Reshaping a minibinder against a restriction endonuclease domain-containing protein

The starting design was a 90-residue minibinder, with four strands followed by two helices, modelled against a restriction endonuclease domain-containing protein. Every structure and binding outcome here comes from computation, not experiment.

Target sequence: MGPWSRYSPLQTPDPDTGTMNIEQTSSFAPLSRTPPNQPALPPSPPPTKKSSTSTSIASVRDLQHYCKDHSLLDEVKANEYTNIPLSKTFQPHYHITRIEQFIRCFDCYPTSILVRMPSPILEFVISGLEREYTIQQFLCGGKWQDVKLGRSSRVFLDNKNESRQPDIKFRHKQQHIPRVIIEVAYTQTEKGLDALASDYILKSDGEIKTVIGVNLNPWGKPSTVQEWKAVITDSDDPEYDEELRVERGPKKVFREADGSPANEEECITIPYSDFSDDSNAQEPGISISLQKIFEIYGGAEDMNTRSEVEEVDRPTKRVKCIGRTPSPIEQLKPEAEAKFLAAEKAAEDVGI

Starting binder: METLLAEYDVEINGRRFTLEAFVDDDDDSDYGTLTAYYGGKFVVSIPFPKKPTAKSLRRAKRSLEFIVNYALNEYIYEYGEEALEEKLSR

The binder's fourth strand and both helices lay against a helical stretch of the target. Binder V43, V44, A71, L72, Y75, K87, L84 and L88 surrounded target F138, while binder F66, I67 and Y70 met target R131, T134 and I135, respectively. Elsewhere, binder P47 rested on target L149 and G150, binder D27 formed a salt bridge with target R171, and binder D30 sat near the like charge of target E100. Each step made substitutions in the best design so far, the baseline.

The first step, I46S/S56L/F66Q, rendered the binder neither more nor less potent in the prediction, and the baseline stayed. Binder F66 had leaned on target R131 and I46 had grazed target T134, but their polar replacements made no lasting contact, and position 56 made none either way. Binder L84 also left target F138. These contacts seemed dispensable, at least in this combination.

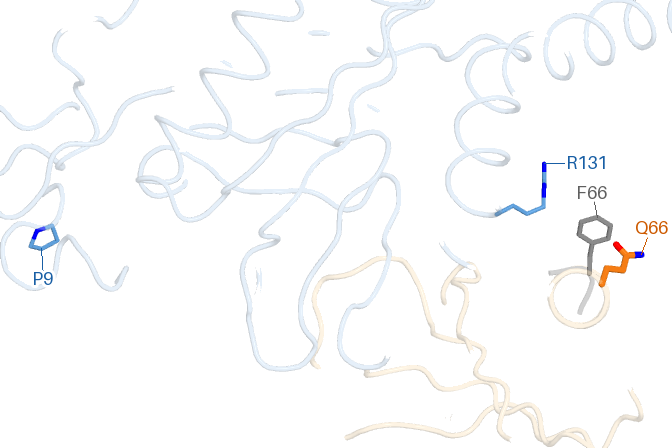
F66Q near target P9 and R131, with the old side chain in gray, the new one in orange and target residues in blue. Here and below, any dashes link polar atoms that lie close in one sampled model; the discussion ignores those that don't recur across predictions.

In the A6V/K55Y variant, predicted recognition of the target was intact but no better, so it was set aside. Binder position 6 stayed off the interface. K55 had only brushed target E344, and tyrosine found no partner, suggesting that this lysine had contributed little.

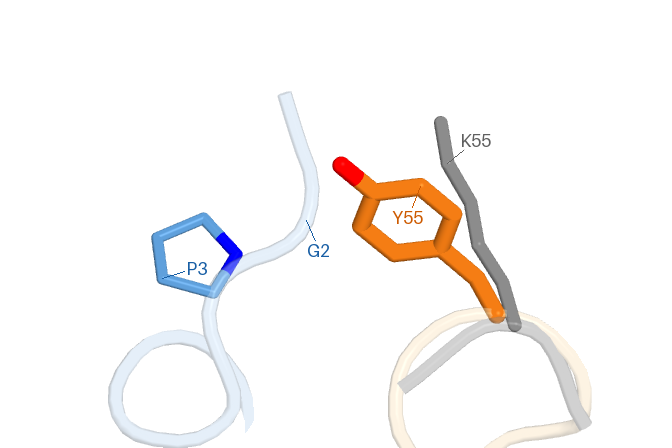
K55Y near target G2 and P3, with the old binder laid onto the new pose.

With E7W/K51V, the modelled binder held the target about as firmly, and the baseline was again unchanged. Both substitutions traded charge for hydrophobic surface, but neither position engaged the target before or after. A greasy side chain generally needs something to bury itself against.

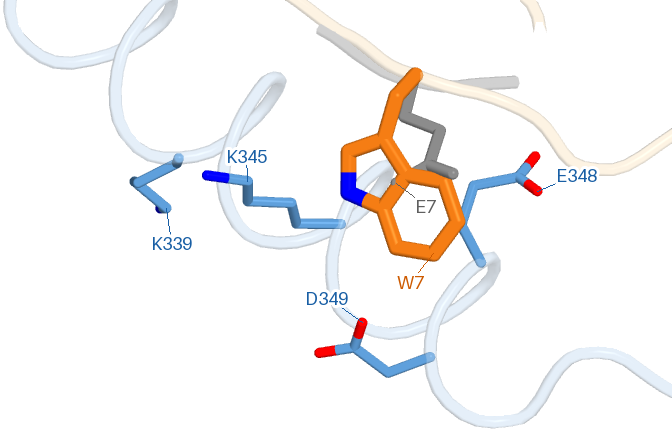
E7W with target K339, K345, E348 and D349.

Against the baseline, F48M/Y75L lost on predicted affinity and was dropped. Binder Y75 had covered target F138 and L139, whereas F48 had no regular target contact. The variant could not be placed reliably, so its contacts are unknown. Leucine may have covered that hydrophobic patch less well than a ring, or methionine may have weakened the binder's own fold.

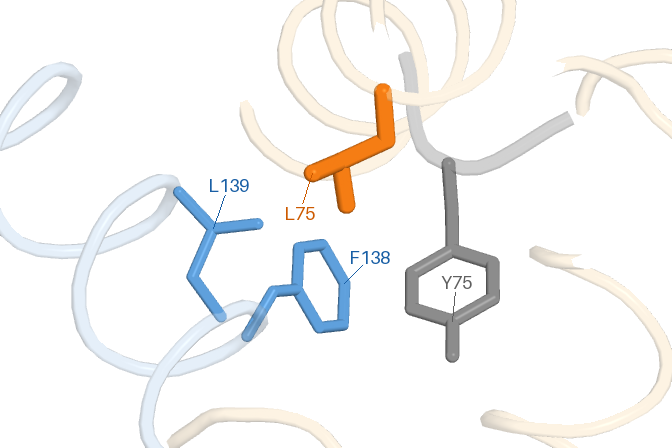
Y75L with target F138 and L139.

D9T/E74L made the binder more potent in the model and became the baseline. Neither acidic residue had engaged the target. Now binder T9 brushed target I329 and E330, and L74 brushed target I135. As the binder resettled, its S45 gained a backbone hydrogen bond to target Q137, while binder F66 and L84 lost their contacts. Leucine plausibly suits the neighborhood of an isoleucine better than glutamate does, though either substitution could have helped.

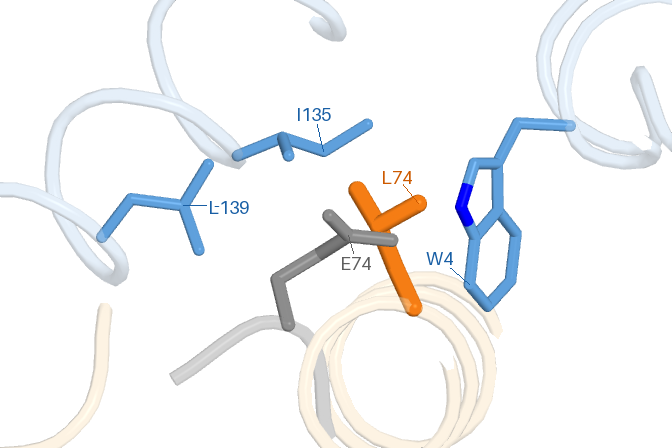
E74L with target W4, I135 and L139.

In the I46V/L88Y variant, computed recognition was far poorer, and it was discarded. Binder I46 had barely reached target T134, while L88 had sat against target F138. No trustworthy placement emerged. Since position 46 had earlier accepted serine, the likelier culprit was a bulky, hydroxyl-bearing tyrosine crowding the space around target F138, but this remains an inference.

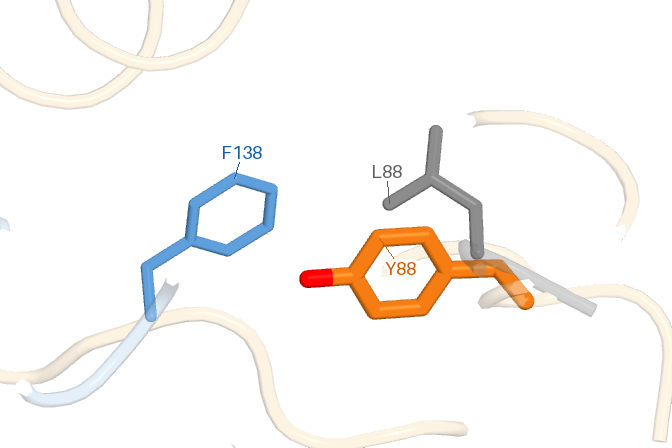
L88Y beside target F138, with the variant laid onto the earlier design's pose.

With E7R/Y70M, the binder was predicted to hold on about as firmly, and the baseline stood. Methionine took over binder Y70's contact with target I135, suggesting that this spot did not require a ring. Arginine gave up E7's faint contacts with target L332 and A336. Binder I67 gained a contact with target R131, while binder S45 lost its hydrogen bond and A54 left target E344.

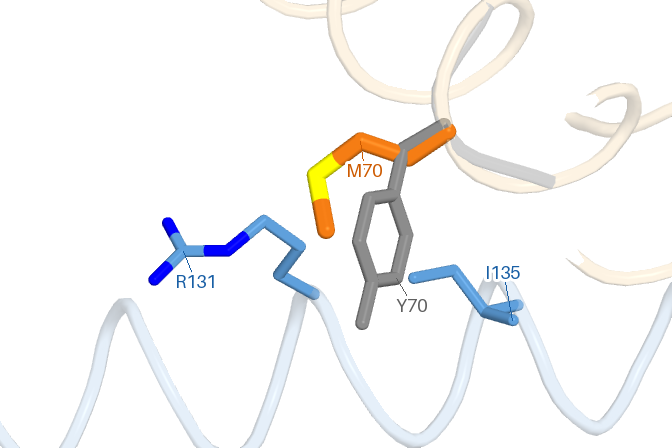
Y70M with target R131 and I135, with the old binder laid onto the new pose.

D28P/P52A won on predicted affinity and was carried forward. The contacts do not explain why. Binder position 28 had no stable partner before or after, and alanine lost P52's glancing contacts with target E344 and A347. Both positions lie in loops and the binder sat differently afterward, so moving a rigid proline from one loop to another may have changed its fit.

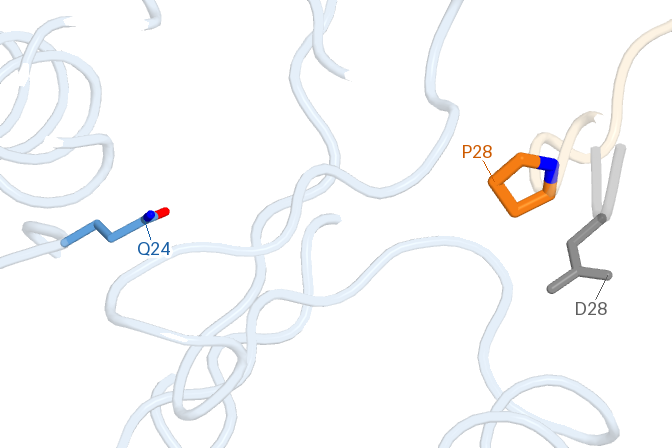
D28P near target Q24.

T9I/A52T/L88F left the binder less potent in the prediction and was rejected. Binder positions 9 and 52 were off the interface on both occasions. F88 still met target F138, as leucine had, but neighboring binder K87 lost both its contact with target L139 and its hydrogen bond to that residue's backbone. A ring at 88 may have displaced the lysine, which would fit the tyrosine result, although neither aromatic was tested alone.

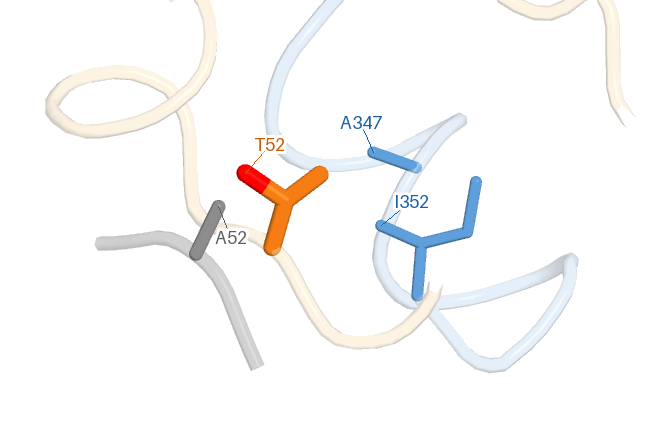
A52T near target A347 and I352.

In the L4Y/R16S/L84V variant, modelled recognition was essentially unchanged, and the baseline remained. Binder positions 4 and 16 stayed clear of the target, and the shorter valine lost L84's light touch on target F138. Binder I46 settled against target T134 while binder Y75 left target L139, changes that may have offset each other.

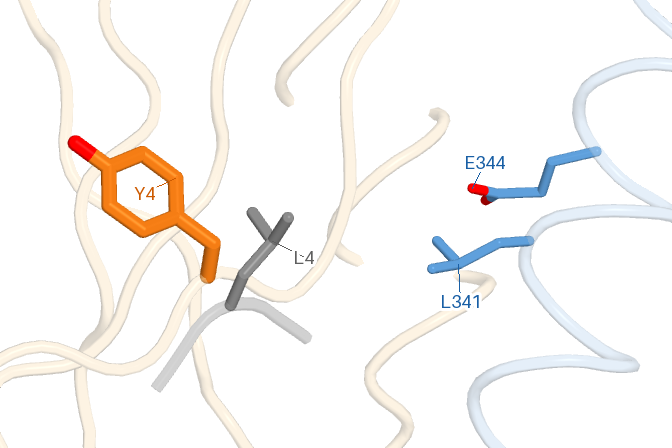
L4Y near target L341 and E344.

With E78R alone, the binder was predicted to hold the target more firmly, and this became the baseline. The glutamate had no regular partner, whereas arginine just reached target L139. The binder also moved, bringing its I46 against target T134. No new salt bridge appeared, so the benefit may have come from arginine's longer reach or the change in overall charge.

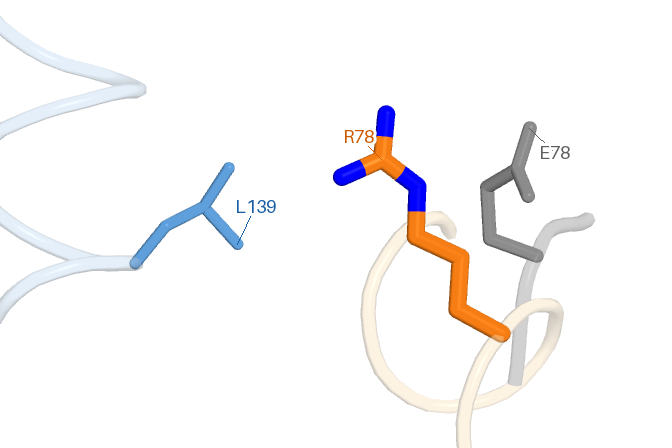
E78R beside target L139.

A54R tied with the baseline on predicted affinity and was not kept. Binder A54 had skimmed target L332, E337 and F340. Arginine lay against target L332, F340 and E344, formed salt bridges with target E337 and E344, and added a backbone hydrogen bond to the latter. Binder Y31 also gained target G150, but binder E2 lost a salt bridge with target K148. That loss, or the cost of stripping water from charged groups, may have cancelled the gains.

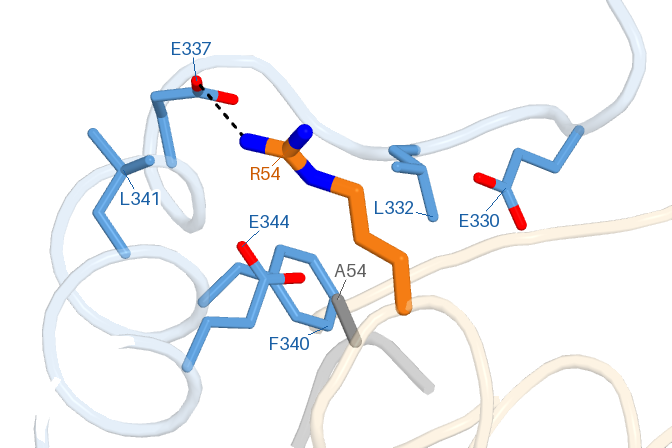
A54R with target E330, L332, E337, F340, L341 and E344.

V43L rendered the binder less potent in the model, so valine stayed. Both side chains touched target F138, and the contacts alone do not account for the drop. Valine branches close to the backbone and suits a strand, while the longer leucine may have fitted poorly among the residues ringing target F138.

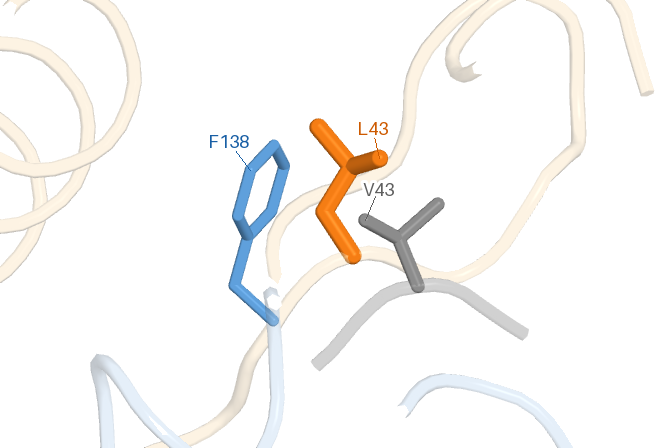
V43L beside target F138.

In the L5I/D30P/P47H variant, predicted recognition was far better, and it became the baseline. Binder P47 had touched target L149. Histidine met target E130, L149, G150 and R151, and hydrogen bonded to E130 through both side chain and backbone. Unlike proline, histidine has donors to offer in both places. Binder D30 had only grazed target S153, whereas P30 nestled against target R104, C105 and S152. Binder I5 brushed target I329, where leucine had made no contact.

The loop around binder P30 also found new partners. Binder D27 exchanged its salt bridge with target R171 for a hydrogen bond to target S153, P28 met target E100, and S29 bonded to the backbone of target R151. Binder V44 left target F138, and S45 lost its bond to target Q137. Positions 30 and 47 look the likeliest contributors, but the three substitutions were never separated.

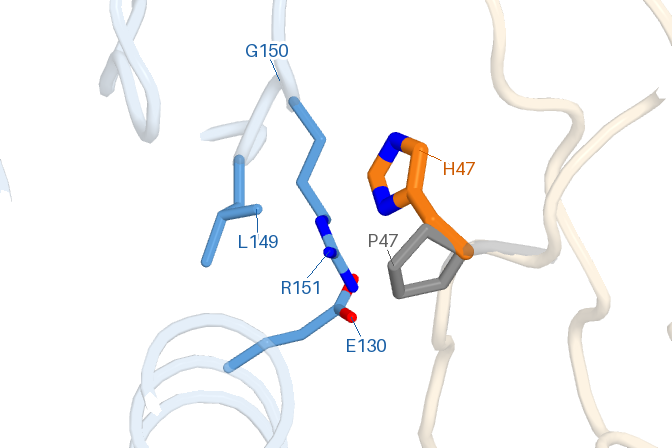
P47H with target E130, L149, G150 and R151, with the old binder laid onto the new pose.

This was the best design overall, carrying L5I/D9T/D28P/D30P/P47H/P52A/E74L/E78R. Its predicted binding was far better than the start's, and its interface was modelled with confidence.

Final binder: METLIAEYTVEINGRRFTLEAFVDDDDPSPYGTLTAYYGGKFVVSIHFPKKATAKSLRRAKRSLEFIVNYALNLYIYRYGEEALEEKLSR

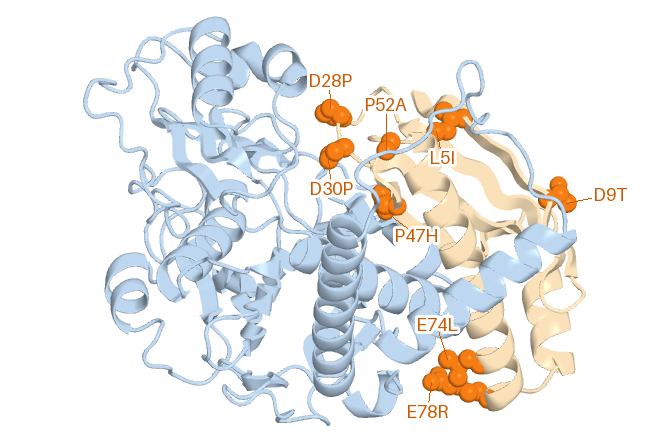
The final complex, with the target in pale blue, the binder in pale orange and side chains that differ from the start as orange spheres.

For this target, the predictions favor a close hydrophobic fit around its I135, F138 and L139. On the binder, that means valine at 43, A71, leucines at 72, 74 and 88, and a ring at 75, with K87 bonding to the target backbone. Position 70 accepted tyrosine or methionine, and arginine was preferred to glutamate at 78. The best model also placed a hydrogen bond donor at binder 47 facing target E130, with a proline-containing loop and binder Y31 against target R104 and R151 to S153. Binder R62 paired with target E344, though adding salt bridges nearby from position 54 brought no predicted gain.

The predictions argue against leucine at binder 43 and, less certainly, against aromatics at 88 or losing the ring at 75. Hydrophobic side chains with no target surface to meet showed no clear benefit.